Interviewer: What surface does this antibody Fv cover on its target, a winged helix-turn-helix protein from Piscibacillus?

The target sequence is: MPCGKNQTTLSPSQIQLFLAVINQHKTFNDIRLGVNLPVFKVRSALRELQQADYIQIKDDDYYLTEKGRHSLSN

The starting Fv is: VH: EVQLVESGGGLVQPGRSLRLSCAASGFISSNDSMHWVRQVPGKGLEWVSGIQQALDDIGYVKSVKGRFTISRDNAKNSLYLQMNSLRAEDTALYYCVKYSYDIFTGRLSDSWGQGTLVTVSS VL: DIQMTQSPSTLSASVGDRVTITCRASQSDSFLLAWYQQKPGKAPKFLIYKAGKLQRGTPSRFSGSGDGTEFSLTISSLQPDDFATYYCLERVGVDYTFGQGTKVEIK

Co-folded model of the target and the binder:
Amino acid sequence: MPCGKNQTTLSPSQIQLFLAVINQHKTFNDIRLGVNLPVFKVRSALRELQQADYIQIKDDDYYLTEKGRHSLSN
Amino acid sequence: EVQLVESGGGLVQPGRSLRLSCAASGFISSNDSMHWVRQVPGKGLEWVSGIQQALDDIGYVKSVKGRFTISRDNAKNSLYLQMNSLRAEDTALYYCVKYSYDIFTGRLSDSWGQGTLVTVSS
Amino acid sequence: DIQMTQSPSTLSASVGDRVTITCRASQSDSFLLAWYQQKPGKAPKFLIYKAGKLQRGTPSRFSGSGDGTEFSLTISSLQPDDFATYYCLERVGVDYTFGQGTKVEIK
Repeated sequence: MPCGKNQTTLSPSQIQLFLAVINQHKTFNDIRLGVNLPVFKVRSALRELQQADYIQIKDDDYYLTEKGRHSLSN
Repeated sequence: EVQLVESGGGLVQPGRSLRLSCAASGFISSNDSMHWVRQVPGKGLEWVSGIQQALDDIGYVKSVKGRFTISRDNAKNSLYLQMNSLRAEDTALYYCVKYSYDIFTGRLSDSWGQGTLVTVSS
Repeated sequence: DIQMTQSPSTLSASVGDRVTITCRASQSDSFLLAWYQQKPGKAPKFLIYKAGKLQRGTPSRFSGSGDGTEFSLTISSLQPDDFATYYCLERVGVDYTFGQGTKVEIK
């Protein structure tokens, strides 16, 4: 079964890092610090994760979806 | 608590190559970034190169691009800097540095080795 | 292309003085700014991260502040142990940029 909607360019290890950080932190700045990447790369990755239904955005904060939580627990 | 030990420095002529190694004595996460920072004796710190393999992120200071290559061997818990086409201005003490972000506490931390001296002279 | 401008280059002060070192960043990402202390013959020591948070073991006489691209490190009452060179650092991904350093000399 493919992970996400077949649109992510992130590797499985990259996805796991982002999901682990988002599981602990909600704001863009805390997430950026946790993954230690330039702003444009973080924004691109978060957009891909949202489009693949791993995360959702509410009031500028980032949260795991059910799919995101399940993928991280695996 | 990670100890970093650099090696491979020495005296070489301009145009020659050296390979620096940095051995770690504790756990290095694939998410940690590793760096080389150099310092000419009596002068300031200059970042040279960094690598974060989990994110396929590698960087170099402009003056070494195309001449230096950073790499990591997770099985040997080691960081390397291949330095080709060495110049007199590459003379410096080279530090190995580990940078970590603790996702649970939000704290940043680092570890520095003692440095290995590279002298490029005729 | 990150640039860090640090001032002054050298600062002479007496024990007990309030000392302030400034750093100007070319980017407005103050969240990642750090300060390091280096004594002769030793590796740099991490003092402050996120512009103003004290690293574990940093004495409380050290403080950091900043807004946008202007940052400062302050030692509220200089001690003999504070004779050192101080560097600011900006991180963007794996790319580091150090300031040129400030040598604090005890009068």

Designer: It covers a patch of helices and loops where Leu17, Leu33 and Leu37 lie among polar residues such as Gln14, His25 and Lys41. All structures and outcomes here are computed predictions, not experimental measurements. Binder residues carry H: or L: for heavy or light chain, target residues have no prefix, and numbering is sequential along each chain.

Interviewer: How does the first step, H:Asp57Glu + H:Tyr101Phe, fare?

Designer: H:Asp57 forms a salt bridge with Lys41, while H:Tyr101 hydrogen-bonds to His25 and rests against Leu33 and Gly34. Predicted binding is improved, so this becomes the working design. The glutamate keeps the bridge and reaches Leu37, and the phenylalanine touches the tyrosine's partners, suggesting the hydroxyl is dispensable.

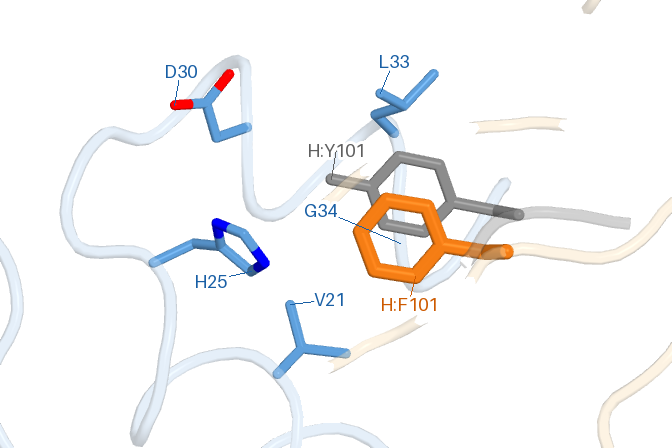
H:Tyr101Phe is shown by His25, Leu33 and Gly34, with the old side chain gray, the new orange and target residues blue. Here and below, any dashes link polar atoms that lie close in one sampled model; some don't hold up in repeat predictions, and the text doesn't count them.

Interviewer: What about H:Phe101Ser + H:Ile103Ala?

Designer: The ring covers His25, Leu33 and Gly34; H:Ile103 contacts Ala20, Val21 and Gln24, with a backbone hydrogen bond to His25. The variant is far less likely to bind, by the model. No reliable pose emerges, probably because so much nonpolar surface is removed.

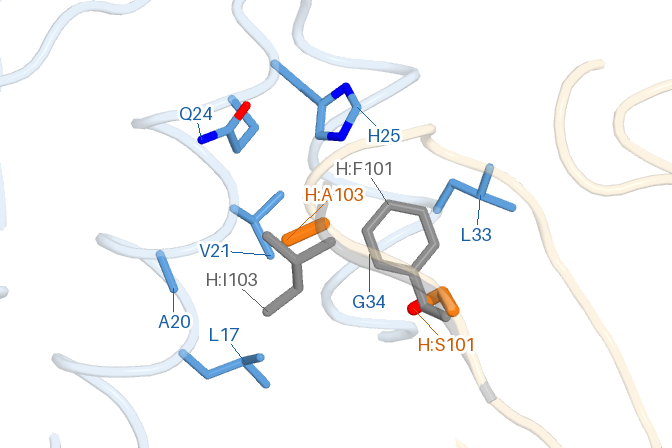
H:Phe101Ser + H:Ile103Ala is overlaid on the earlier pose near Val21, His25 and Leu33.

Interviewer: And H:Leu55Asp + L:Tyr96His?

Designer: H:Leu55 lies against Leu17 and Leu37, with a backbone hydrogen bond to Gln14; L:Tyr96 grazes Asn36. Predicted binding is sharply reduced. The placement becomes uncertain, but a charge between two leucines is plausibly costly.

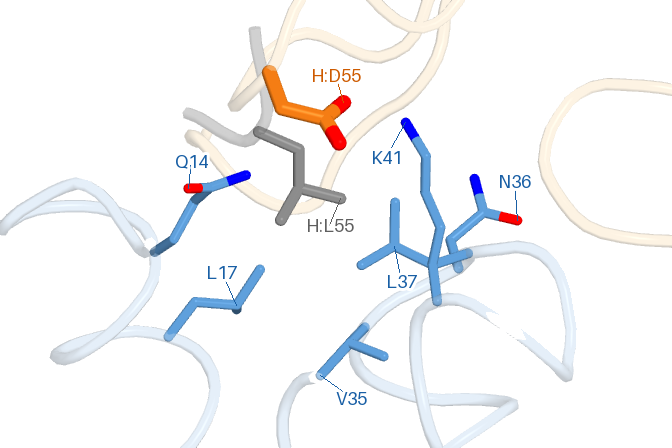
H:Leu55Asp appears with Gln14, Leu17 and Leu37.

Interviewer: What does H:Phe101Val + L:Tyr49Leu do?

Designer: H:Phe101 sits on His25, Leu33 and Gly34, while the framework residue L:Tyr49 has no consistent target contact. The pair is predicted to impair binding severely. No dependable pose results; valine, though hydrophobic, may be too short to replace the ring.

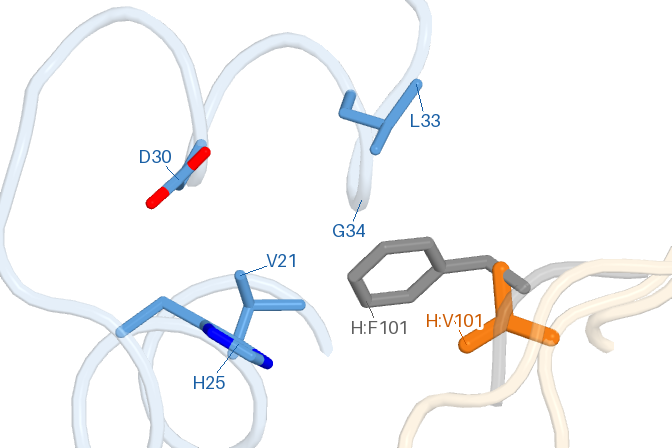
H:Phe101Val is superimposed on the earlier pose beside His25, Leu33 and Gly34.

Interviewer: And H:Asn31Tyr + H:Phe101Gln?

Designer: H:Asn31 touches Leu17, and H:Phe101 occupies that same patch. Predicted binding is greatly reduced. The new contacts are unclear, though a flexible amide probably substitutes poorly for a flat, nonpolar ring.

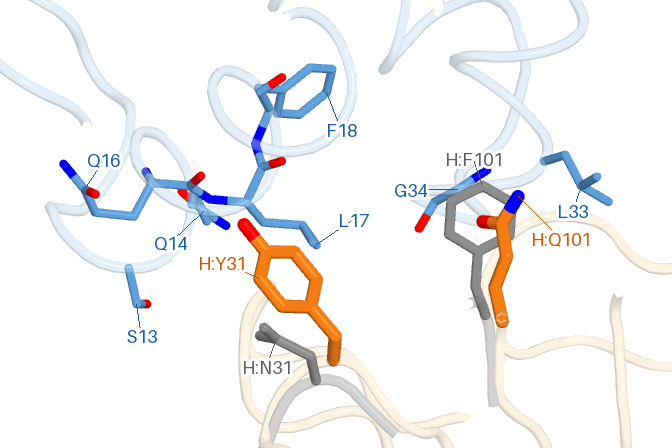
H:Asn31Tyr + H:Phe101Gln is laid onto the earlier pose near Leu17, Leu33 and Gly34.

Interviewer: How about H:Phe104Gln + H:Gly106Leu?

Designer: H:Phe104 leans on Gln24, and H:Gly106 brushes His25 and Leu33. Predicted binding is essentially unchanged, so the working design stays. The glutamine still meets Gln24, and the leucine reaches His25, Asp30 and Leu33, but H:Phe101 loses His25. Gains and losses may cancel.

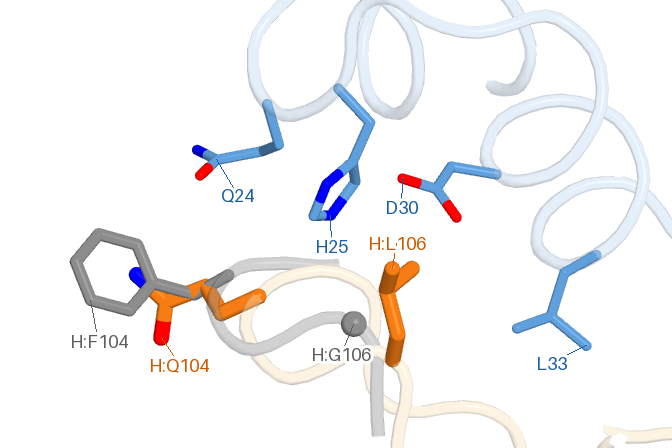
H:Phe104Gln + H:Gly106Leu is drawn with Gln24, His25, Asp30 and Leu33.

Interviewer: What follows from H:Gln52Trp + H:Leu55Gln?

Designer: H:Gln52 skims Leu17, and H:Leu55 nestles against Leu17 and Leu37. This step is predicted to diminish binding greatly. The Fv finds no convincing position; tryptophan may crowd the site, or glutamine may be too polar for it.

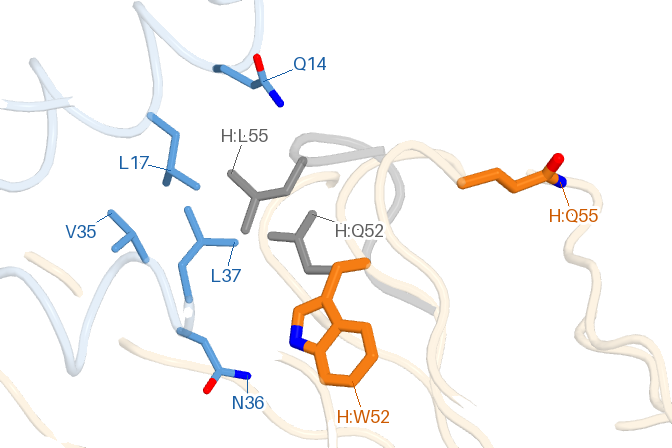
H:Gln52Trp + H:Leu55Gln is overlaid on the earlier pose by Leu17, Asn36 and Leu37.

Interviewer: And L:Asp29Asn + L:Phe31Met?

Designer: In CDR-L1, L:Asp29 has a backbone hydrogen bond with Arg32, and L:Phe31 contacts Asn29 and Arg32. Predicted binding is reduced. The pose is unresolved, but losing a negative charge or a ring beside arginine could matter.

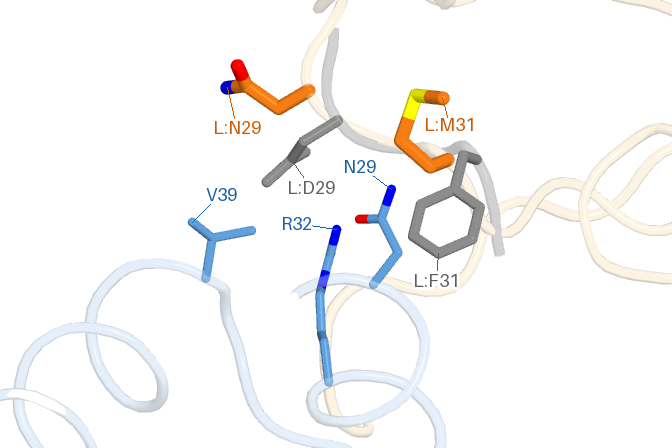
L:Asp29Asn + L:Phe31Met appears with Asn29, Arg32 and Val39.

Interviewer: What about H:Ala54Leu + H:Phe104Tyr?

Designer: H:Ala54 makes a backbone hydrogen bond with Ser13, and H:Phe104 rests on Gln24. The modelled interface improves greatly, and both mutations join the working design. H:Leu54 contacts Ser13, Gln14 and Leu17 and takes over the backbone bond to Gln14 from H:Leu55. That neighbour gains Val35 and Asn36, H:Gln52 gains Asn36, and H:Tyr104 stays on Gln24. Fuller CDR-H2 packing is a plausible cause, though neither mutation is tested alone.

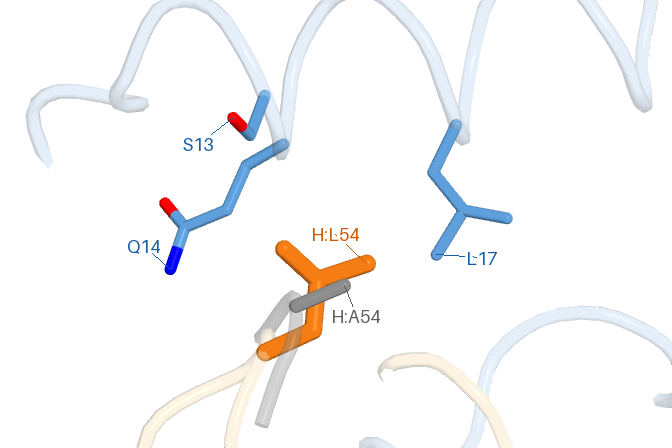
H:Ala54Leu is shown with Ser13, Gln14 and Leu17.

Interviewer: And H:Asn31Lys + L:Phe31Asn?

Designer: At this point they touch Leu17 and Leu33, respectively. Predicted binding is about the same, and neither is kept. The lysine holds Leu17, L:Asn31 has no stable contact, and H:Gln52 and H:Leu55 lose Asn36. The light-chain ring therefore seems nonessential.

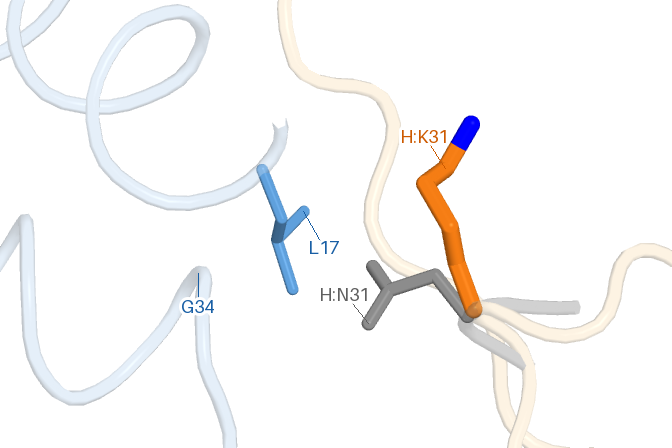
H:Asn31Lys is drawn beside Leu17 and Gly34.

Interviewer: What does H:Thr105Ser do alone?

Designer: The threonine only grazes His25. Predicted binding is effectively unchanged, so it stays. Serine grazes His25 too, suggesting the methyl group contributes little.

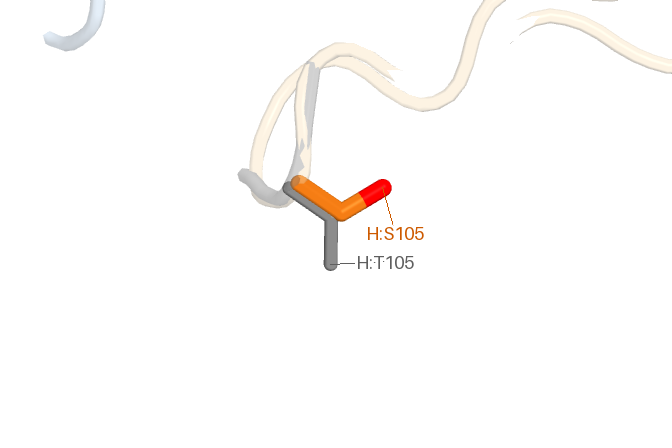
H:Thr105Ser is shown with no target residue close enough to draw.

Interviewer: How about H:Ser33Ala + H:Leu54Pro?

Designer: H:Ser33 brushes Asn36; H:Leu54 covers Ser13, Gln14 and Leu17, with its backbone bond to Gln14. The modelled interface deteriorates sharply. Alanine still brushes Asn36, but proline hardly reaches Ser13 and Gln14. H:Asp56 loses a hydrogen bond to Gln14, and H:Gln52 and H:Leu55 lose Asn36. Proline, rigid and lacking a backbone NH, may distort the loop.

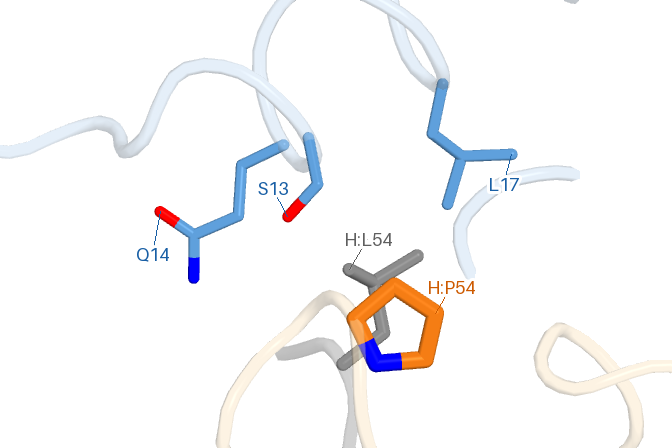
H:Leu54Pro appears with Ser13, Gln14 and Leu17.

Interviewer: And H:Gln52Asn?

Designer: The glutamine lies against Asn36. Shortening it is predicted to boost binding, and the working design adopts the mutation. Asparagine only just reaches Asn36, so the contacts do not explain the gain.

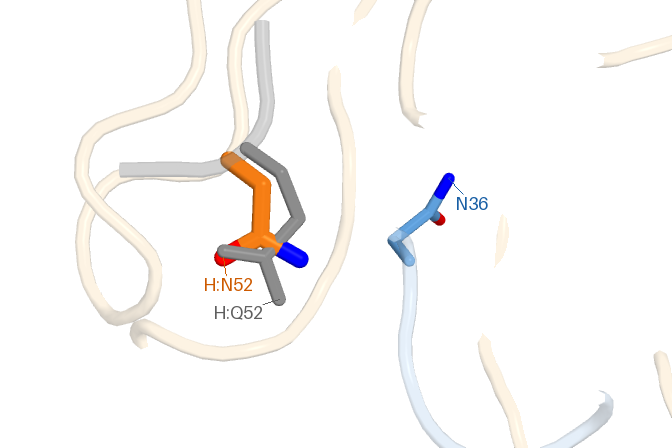
H:Gln52Asn is shown beside Asn36.

Interviewer: What about L:Phe31Tyr?

Designer: The phenylalanine now contacts Asn29 and Arg32. Predicted binding is roughly unchanged, and the mutation is left out. Tyrosine retains only Asn29, again suggesting a tolerant position.

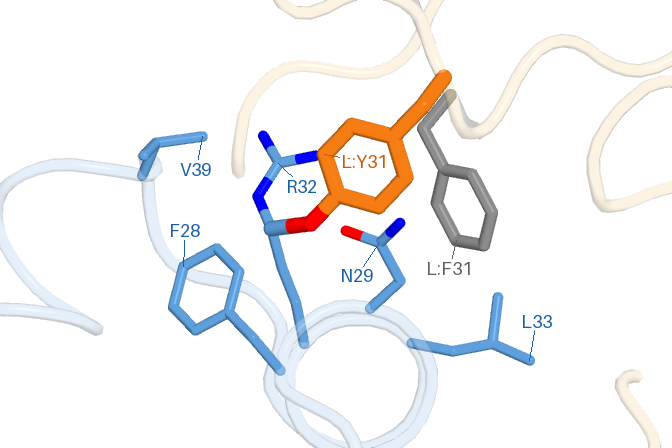
L:Phe31Tyr is drawn with Asn29, Arg32 and Leu33.

Interviewer: And H:Asn31Phe + L:Val94Thr?

Designer: H:Asn31 meets Leu17, and L:Val94 skims Asn36. By the model, this variant is much less likely to bind. Phenylalanine keeps Leu17, but threonine makes no lasting contact, H:Leu55 loses Val35 and Asn36, and L:Arg91 loses its hydrogen bond to the Leu33 backbone. Either mutation might shift how the Fv sits.

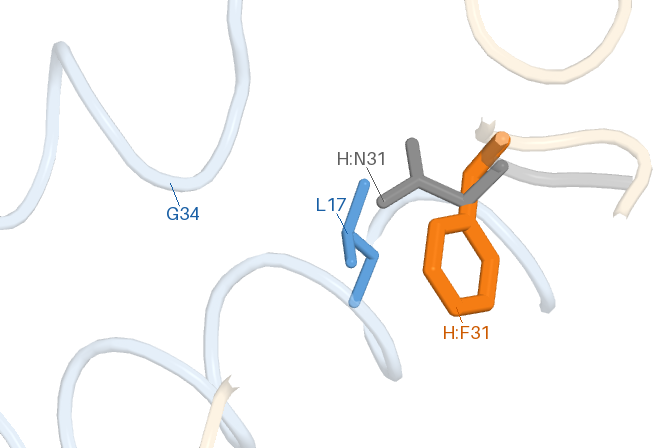
H:Asn31Phe appears beside Leu17 and Gly34.

Interviewer: How does H:Leu54Ala + H:Tyr104Ser fare?

Designer: H:Leu54 touches Ser13 and Leu17 and has its backbone bond to Gln14; H:Tyr104 rests on Gln24. Predicted binding is strongly reduced. Alanine has no stable contact, and serine scarcely reaches Gln24. H:Asn31 gains a hydrogen bond to the Gly34 backbone, but H:Leu55 loses Leu17 and Asn36, and L:Arg91 its bond to Leu33. The larger side chains probably help seat the wider interface.

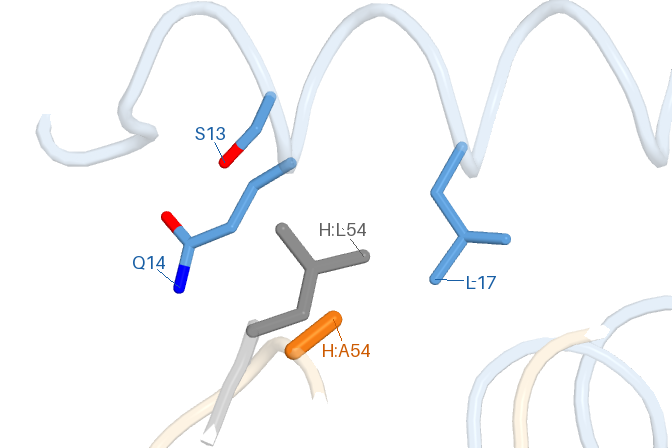
H:Leu54Ala is shown with Ser13, Gln14 and Leu17.

Interviewer: And H:Leu54Asp + H:Tyr104Gln?

Designer: Again the leucine starts by Ser13, Gln14 and Leu17, and the tyrosine by Gln24. The pair is predicted to impair binding severely, leaving no trustworthy pose. Since H:Gln104 is tolerated in an earlier pairing, the charge beside Leu17 is the likelier cause.

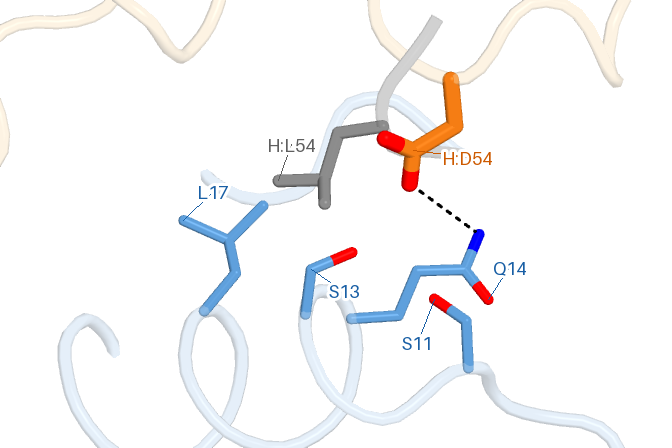
H:Leu54Asp is drawn near Ser13, Gln14 and Leu17.

Interviewer: Which design is best overall?

Designer: The one carrying H:Gln52Asn + H:Ala54Leu + H:Asp57Glu + H:Tyr101Phe + H:Phe104Tyr. Predicted binding is greatly improved over the start, with moderate confidence in the interface.

Its sequence is: VH: EVQLVESGGGLVQPGRSLRLSCAASGFISSNDSMHWVRQVPGKGLEWVSGINQLLDEIGYVKSVKGRFTISRDNAKNSLYLQMNSLRAEDTALYYCVKYSFDIYTGRLSDSWGQGTLVTVSS VL: DIQMTQSPSTLSASVGDRVTITCRASQSDSFLLAWYQQKPGKAPKFLIYKAGKLQRGTPSRFSGSGDGTEFSLTISSLQPDDFATYYCLERVGVDYTFGQGTKVEIK

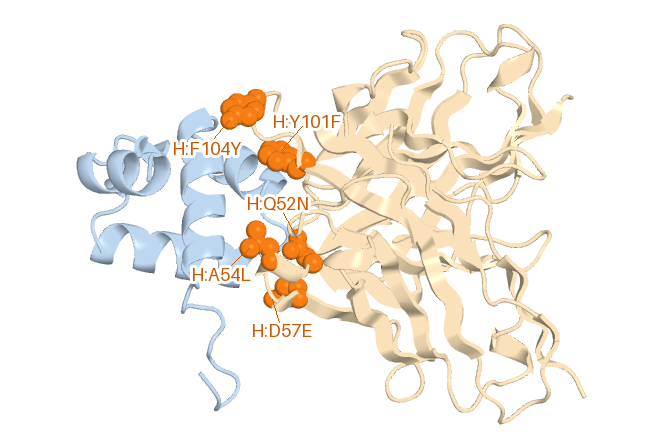
The final complex shows the target pale blue, the binder pale orange and side chains that differ from the start as orange spheres.

Interviewer: What does this target want from a binder?

Designer: The predictions favor two hydrophobic anchors. In CDR-H2, H:Leu54 and H:Leu55 together cover Leu17 and Leu37, supported by the short amide H:Asn52, H:Asp56 bonding to Gln14 and H:Glu57 pairing with Lys41. In CDR-H3, aromatic H:Phe101 covers His25, Leu33 and Gly34, aliphatic H:Ile103 meets Ala20 and Val21, and H:Tyr104 rests on Gln24. H:Thr105 and L:Phe31 allow some variation.

The predictions disfavor small or polar replacements in either anchor, aspartate or proline in place of H:Leu54, and bulky rings replacing H:Asn31 or H:Asn52. Those warnings all come from paired mutations, so each position's share remains an inference.